# Fitting a minibinder to prefoldin subunit 4

A single tryptophan, the only one in the sequence, marks the binding site on prefoldin subunit 4 from Malassezia. The helix that carries it offers glutamines, an arginine and a histidine, while loops near both ends of the chain add valines, an isoleucine and a leucine.

Target sequence: MRMLGEKENNDVEVTWEDQQNINKFSRLHATFTDIEEEIQVRRREREDLDDLSMELELMDEDATVMYQVGEAYVDMPQSDALVQLEKDTKRTNDELERLQTRMDECEKGMSELKVLLYARFGANINLER

Starting minibinder, 67 residues: GVKSAKKEGDKLKVVFEDGDINYVDVETVLENNDPEDGIYFPYVTHKGMIEIFEWDAETDEVKPLLQ

Predicted starting complex, target first:
Amino acid sequence: MRMLGEKENNDVEVTWEDQQNINKFSRLHATFTDIEEEIQVRRREREDLDDLSMELELMDEDATVMYQVGEAYVDMPQSDALVQLEKDTKRTNDELERLQTRMDECEKGMSELKVLLYARFGANINLER
Amino acid sequence: GVKSAKKEGDKLKVVFEDGDINYVDVETVLENNDPEDGIYFPYVTHKGMIEIFEWDAETDEVKPLLQ
């Protein structure tokens, strides 16, 4: 079955297996892009936590801070805010590490599929950004 | 690039910037994809180049996978 949108070229034949490899590459590429965007969001959160850490260092340990917990803000002493900040920083760093691992896996899968697809189609396909 | 796309019955009509028009069999595309993971199809240009496109079936937006 040919999957090239009804236009057939007898010099370029796309088999079912080729179609599955193209789909696999495309899904990995989309996932990689989504992960890149999520990493940017998490890095911005990390920067905000760093900024808050510097602000908290200038305050007395008994001063009241309005700290965001989930969707809500909670008033707490500066000393409690520092504890919560440490937890949030660790959670964000752990998530960034997990996202990086997933991104590396996508990149590896795409590289392997690039080898197969370039071997199959040569100059008739461009899989580079 | 893609100028416009529109689902017409059992076919997706794709109009390209260079004036090419291609009809993609919707049933075949859906058989080859899991729509929750995205819908992709290759297109062979008249110069023999394979280009990969992503289709948003709810909006009929079609765009190249690679920019």

All structures and binding outcomes described here are computed rather than measured. Each variant is made from the best design so far, called the reference, and is compared with it. Substitutions are always in the binder.

## 1. N22Y and E54Q

Binder Asn22, on strand 3, hydrogen-bonds to the backbone of target Gly5, while Glu54 on strand 5 has no lasting contact. The variant scores above the starting design and becomes the reference. The new Tyr22 rests against Gly5, and binder Asn32 trades packing for a hydrogen bond with target Gln19. The ring may cover more surface, but its effect cannot be separated from the removal of a negative charge.

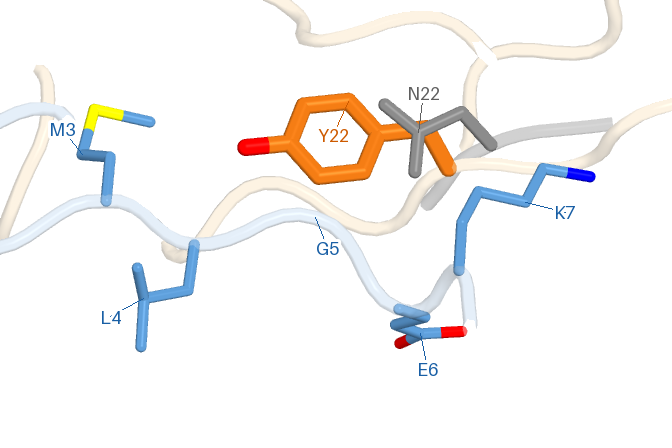
N22Y beside target Met3 to Lys7, with the old side chain gray, the new one orange and target residues blue. The close-ups each come from a single predicted structure, whose polar contacts are dashed; the text goes by what most predictions agree on, which may be fewer bonds.

## 2. Y23T and Y43V

Binder Tyr23, on strand 3, has no stable partner, and Tyr43 on strand 4 only grazes target Lys7. Replacing both is predicted to tighten binding, and both substitutions are carried forward. Neither new residue holds a contact, but the binder gains hydrogen bonds from Asn32 to target Gln20 and from Asn33 to target Asn23. Beta-branched residues suit strands, and shedding bulky rings may let the binder settle better.

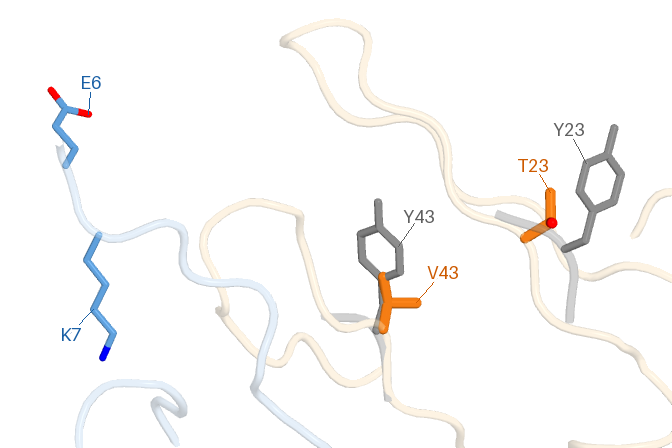
Y23T and Y43V, with target Glu6 and Lys7.

## 3. M49K and I50L

On strand 5, binder Met49 lies against target Asn124 and Ile125. Its neighbor Ile50 meets target Val12, Val14, Phe121 and Ile125, and pairs backbones with Asn124. The variant is predicted to bind much more weakly. Lys49 bonds to the backbone of target Ala123 but leaves Ile125, and Leu50 exchanges the valines for target Ile22. Binder Gly48 also loses its backbone bond to Asn124. This hydrophobic patch seems sensitive to side-chain shape, though either substitution could be responsible.

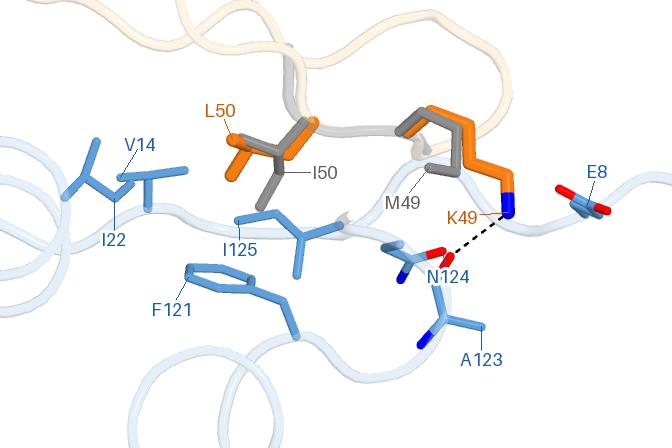
M49K and I50L among target Val14, Ile22, Phe121 and Ala123 to Ile125.

## 4. I52S and L66F

Binder Ile52, on strand 5, touches target Ile22, and Leu66 in the binder's tail touches target His29 and Leu127. The pair scores far below the reference. Ser52 hydrogen-bonds to target Ser26, while Phe66 keeps His29 but swaps Leu127 for target Phe25. The new contacts probably fail to repay the lost aliphatic packing and the hydrogen bonds lost at target Asn23.

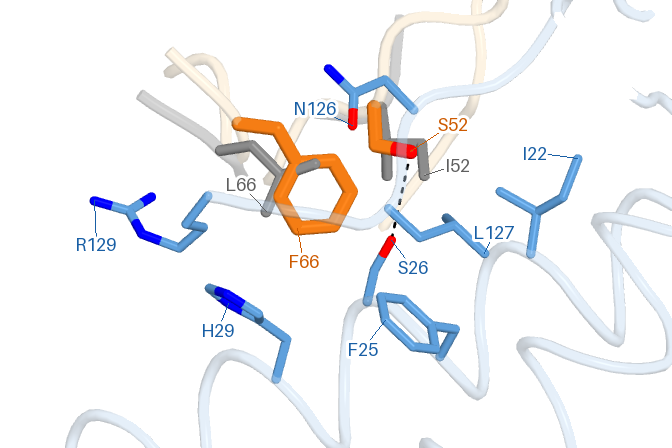
I52S and L66F, with target Ile22, Phe25, Ser26, His29 and Leu127.

## 5. D37A and Y40E

Both positions lie in one binder loop, where Asp37 leans on target Arg27 and Tyr40 covers target Asn23, Ser26 and Arg27. These substitutions are expected to hurt badly. The binder can no longer be placed reliably, so no new contacts can be read. Glutamate might seem a natural partner for arginine, but it lacks a ring's broad packing surface.

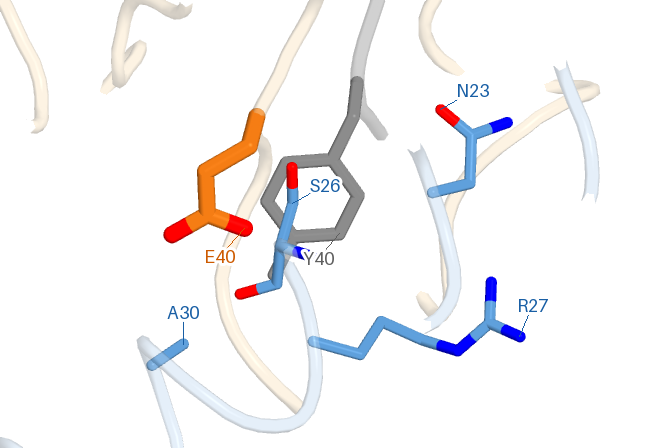
Y40E, with target Asn23, Ser26, Arg27 and Ala30.

## 6. Y40T and L66E

Threonine replaces binder Tyr40 against the target helix, and glutamate replaces binder Leu66 beside target His29 and Leu127. Predicted binding is far weaker, and no dependable arrangement of the complex emerges. A plausible cause is the loss of nonpolar surface from both the loop and the tail.

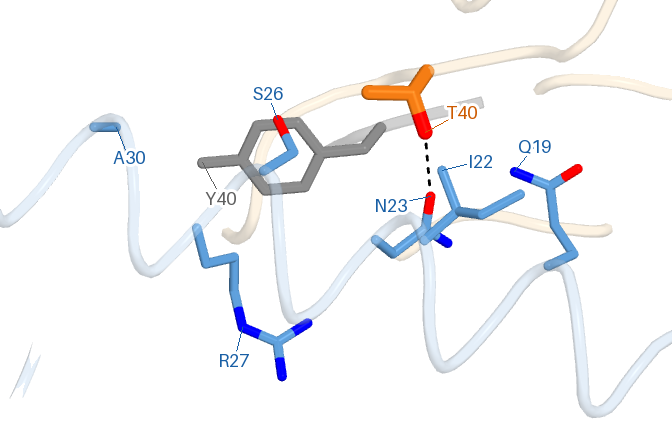
Y40T near target Gln19, Ile22, Asn23, Ser26, Arg27 and Ala30.

## 7. Y40N

Binder Tyr40, which spans target Asn23, Ser26 and Arg27, is here changed alone. The variant falls far below the reference. Asn40 hydrogen-bonds to Asn23 and Ser26 but gives up Arg27, and backbone bonds to target Gln20 and Asn124 disappear elsewhere. The loss traces to this substitution, suggesting that a ring laid across the helix is worth more than polar bonds that must compete with water.

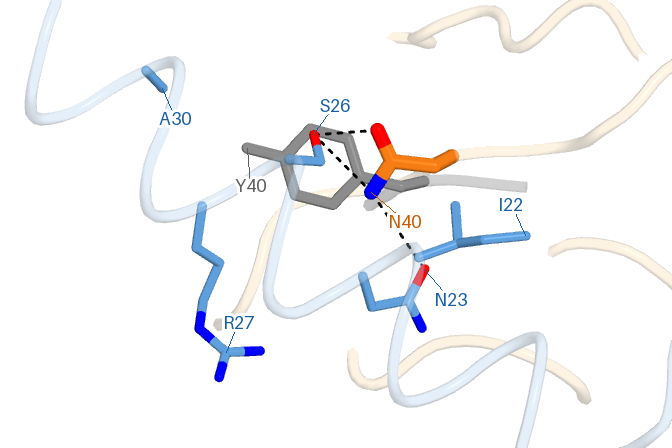
Y40N facing target Ile22, Asn23, Ser26, Arg27 and Ala30.

## 8. Y22N and V43Y

Binder Tyr22 and Val43, neither in steady contact with the target in the current reference, return to their starting identities. The reversal is expected to hurt greatly. The restored residues find no lasting partners either, but the bonds from binder Asn32 to target Gln20 and from binder Asn33 to target Asn23 vanish. Those bonds arrived with variant 2, which hints that position 43 indirectly affects how the binder sits.

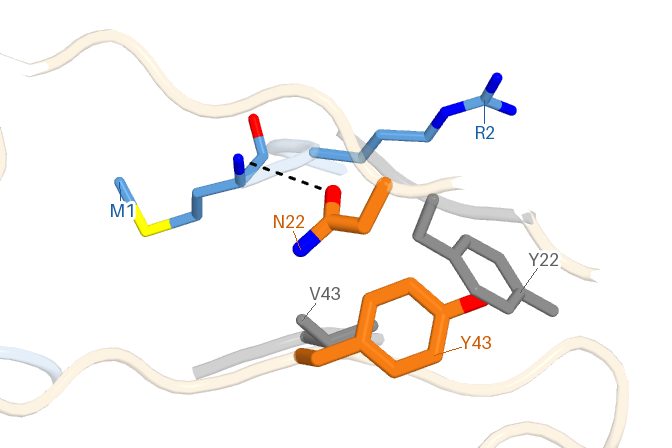
Y22N and V43Y, with target Met1 and Arg2.

## 9. Y40S and L66I

Serine replaces binder Tyr40 over target Asn23, Ser26 and Arg27, and isoleucine replaces binder Leu66 at target His29 and Leu127. This variant is predicted to bind more weakly. Ser40 hydrogen-bonds to Asn23 and Ser26, and Ile66 retains only Leu127. Reduced packing is again the likely cost, although the contacts do not explain why the setback is milder than with Y40N.

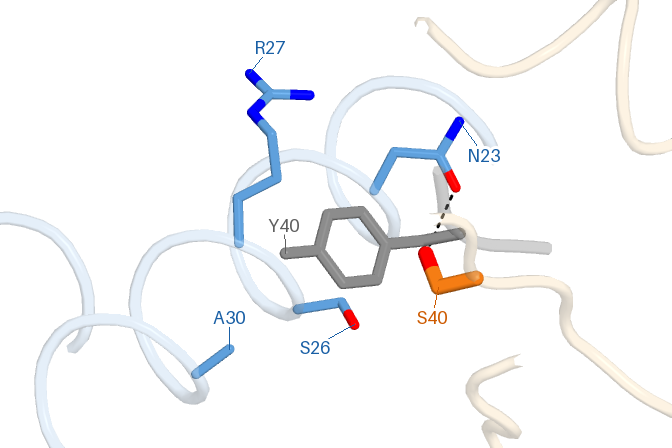
Y40S beside target Asn23, Ser26, Arg27 and Ala30.

## 10. M49L and I50F

Binder Met49 touches target Asn124 and Ile125, while binder Ile50 bridges target Val12, Val14, Phe121 and Ile125. With leucine and phenylalanine in their places, the design scores far below the reference. The binder shifts: Phe50 reaches target Ile22 and Leu127 and adds a backbone bond to Asn126, but abandons the valines, and Leu49 loses Ile125. The ring may be too large to fit without displacing its surroundings.

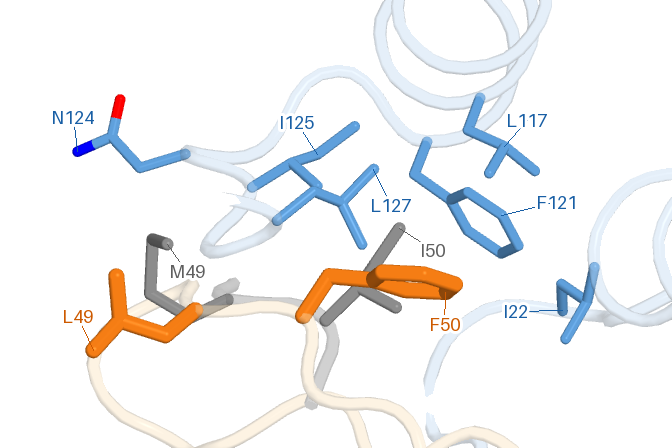
M49L and I50F near target Ile22, Phe121, Asn124, Ile125 and Leu127, with the old binder laid onto the new pose.

## 11. Y40A and I50S

This variant trims both binder Tyr40, on the target helix, and binder Ile50, in the patch around target Phe121. Binding is predicted to weaken sharply, and the modelled placement becomes uncertain. Alanine and serine presumably leave too little nonpolar surface to hold these regions.

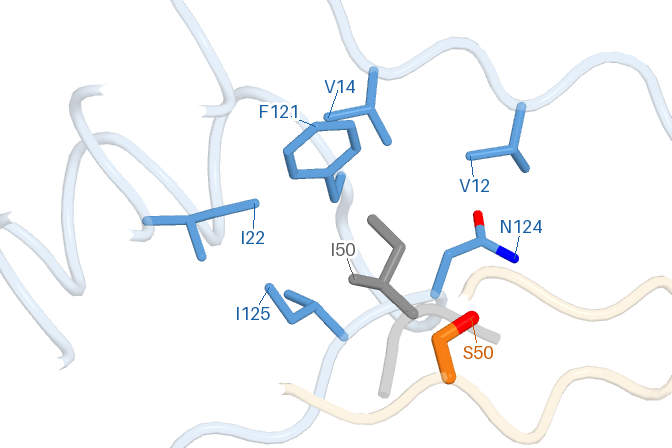
I50S laid onto the earlier pose, with target Val12, Val14, Ile22, Phe121 and Ile125.

## 12. N33S and I50K

The binder's loop residue Asn33 hydrogen-bonds to target Asn23, and its Ile50 occupies the hydrophobic patch. Changing them together is expected to hurt severely. No trustworthy pose results. Burying a lysine charge among nonpolar side chains is a likely penalty, though the shorter residue at 33 may contribute.

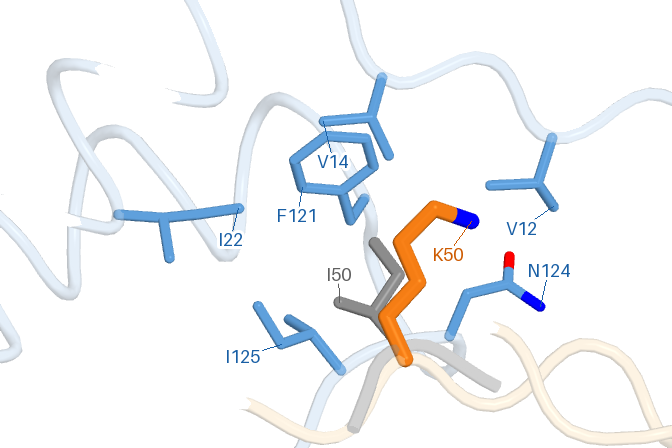
I50K laid onto the earlier pose, with target Val12, Val14, Ile22, Phe121 and Ile125.

## 13. Y40L and L66M

Hydrophobic side chains replace binder Tyr40, at target Asn23, Ser26 and Arg27, and binder Leu66, at target His29 and Leu127. The result scores far below the reference and has no well-defined binding geometry. Hydrophobicity alone appears insufficient; the flat ring, the branched leucine or both may matter.

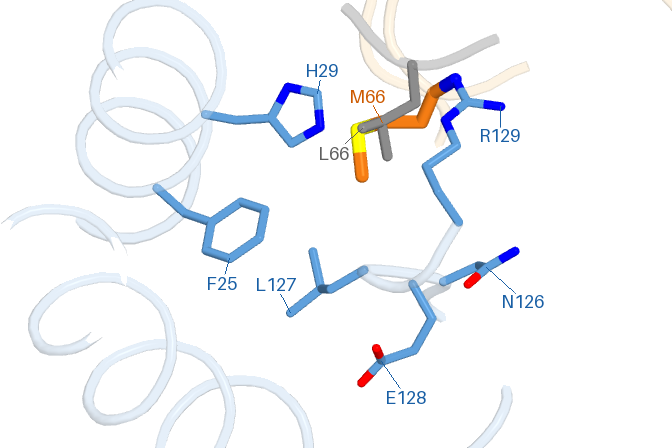
L66M, with target Phe25, His29 and Asn126 to Arg129.

## 14. T45V

Binder Thr45, on strand 4, has no persistent target contact, and valine exchanges its hydroxyl for a methyl group. The variant is predicted to bind more tightly and becomes the reference. Val45 packs against target Val12, probably extending the hydrophobic patch, and the binder moves into a new pose.

Binder Val43 now meets target Val14 and Ile22. Binder Phe41 takes over from Tyr40 on the helix, covering target Ser26, Arg27 and Ala30 and making a backbone bond to Gln19. Target Arg27 gains a salt bridge with binder Asp37 and a backbone bond with binder Ile39, while hydrogen bonds to target Asn23 are lost. The benefit may come from this whole rearrangement.

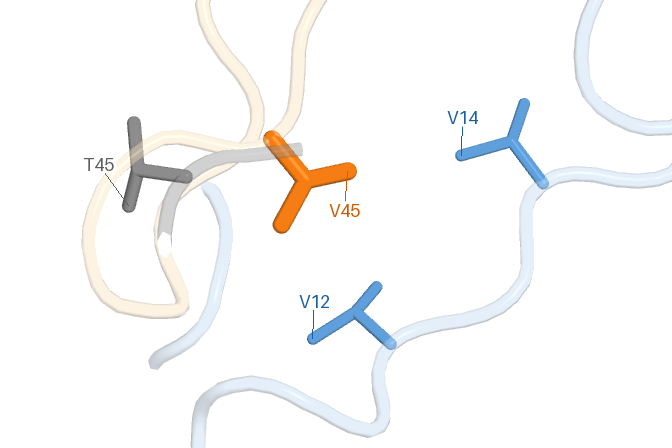
T45V next to target Val12 and Val14.

## 15. F41L and I52R

Binder Phe41 lies across target Ser26, Arg27 and Ala30, and binder Ile52 touches target Ile22. The variant is predicted to bind far more weakly, with no reliable placement. It removes a ring from the helix and brings a charge toward a nonpolar partner, either of which could disrupt the interface.

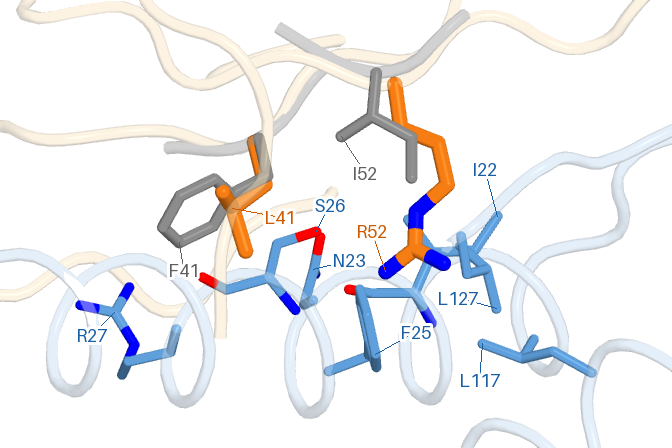
F41L and I52R laid onto the earlier pose, with target Ile22, Phe25, Ser26 and Arg27.

## 16. V43Y and V45T

Binder Val43, against target Val14 and Ile22, and binder Val45, against target Val12, revert to their starting residues. This is expected to hurt a great deal. Neither position keeps a steady contact, the pose shifts, and target Arg27 loses its salt bridge and its bond with binder Ile39. The strand 4 valines thus seem to support the pose in which those polar contacts form.

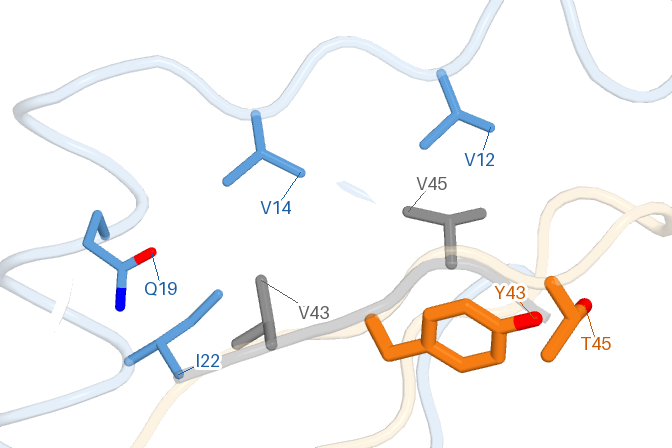
V43Y and V45T, with target Val12, Val14, Gln19 and Ile22.

## 17. N32Y and V43Y

Binder Asn32, in helix 1, makes a backbone bond to target Gln20, and binder Val43 touches target Val14 and Ile22. With tyrosine at both positions, the variant scores below the reference. Tyr32 keeps the bond and adds packing with target Met1 and Trp16. Tyr43 trades Ile22 for target Gln19, and binder Ile50 loses Val14. Crowding in the hydrophobic patch may outweigh any gain at the tryptophan.

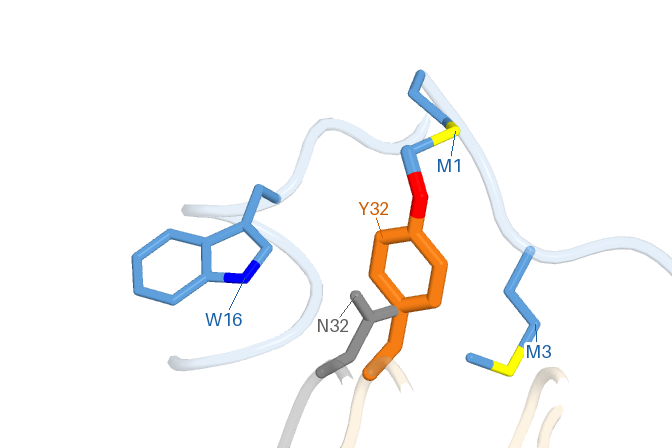
N32Y, with target Met1, Met3 and Trp16.

## 18. D37E and L65G

Binder Asp37 forms the salt bridge with target Arg27, and Leu65 in the binder's tail rests on target Ser26 and His29. Much weaker binding is predicted for this pair. Glu37 keeps the charge but loses the bridge, Gly65 only brushes His29, and binder Phe41 lets go of target Gln19 and Ala30. The longer acid may fit poorly, while glycine removes packing and probably loosens the tail.

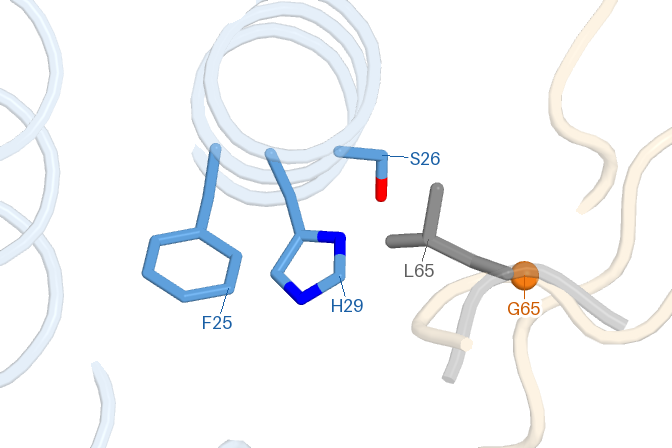
L65G opposite target Phe25, Ser26 and His29.

## 19. K6S and D56N

Binder Lys6, on strand 1, and Asp56, on strand 5, have no sustained contact with the target. The variant scores about level with the reference, which is retained. Neither new residue engages the target, a likely reason for the indifference, although binder Phe41 loses its contact with target Ala30.

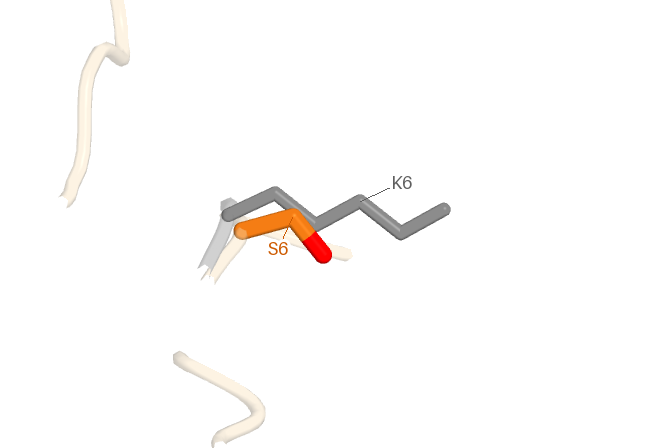
K6S, with no target residue close enough to be drawn.

## What the target wants from a binder

The best design is variant 14, which scores far above the start and has a confidently predicted interface. It carries N22Y, Y23T, Y43V, T45V and E54Q.

Final sequence: GVKSAKKEGDKLKVVFEDGDIYTVDVETVLENNDPEDGIYFPVVVHKGMIEIFQWDAETDEVKPLLQ

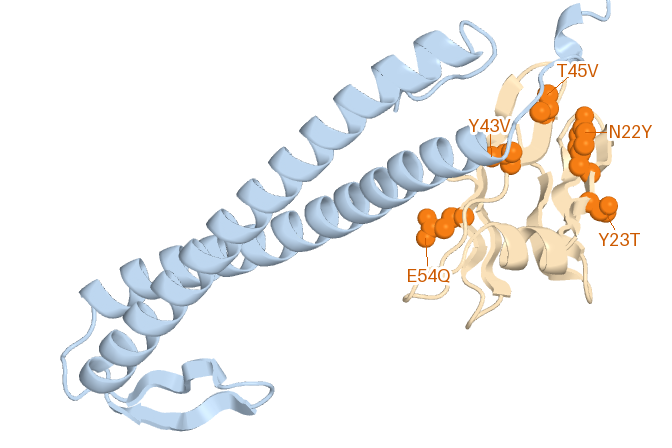
The final complex, with the target pale blue, the binder pale orange and side chains that differ from the start as orange spheres.

The predictions favor compact, branched hydrophobic residues against target Val12, Val14, Ile22, Phe121 and Ile125. The binder supplies Val43, Val45, Ile50 and Ile52, with Met49 alongside and backbone bonds from Gly48 and Ile50 to target Asn124. Of the retained substitutions, only T45V is tested alone.

Along the target helix, they favor an aromatic ring over Ser26 and Arg27, provided by binder Tyr40 in the earlier pose and Phe41 in the final one. Binder Asp37 pairs with target Arg27, and backbone bonds from binder positions 32, 39 and 41 accompany it. The binder's Leu65 and Leu66 cover target His29, with Leu66 also reaching target Leu127.

The predictions disfavor variants that put charged or small polar residues in the hydrophobic patch, place bulky rings at binder positions 43 or 50, replace the tail leucines, or trade ring packing for side-chain hydrogen bonds. Most of this evidence comes from paired substitutions, so it speaks more firmly about each region than about any single residue.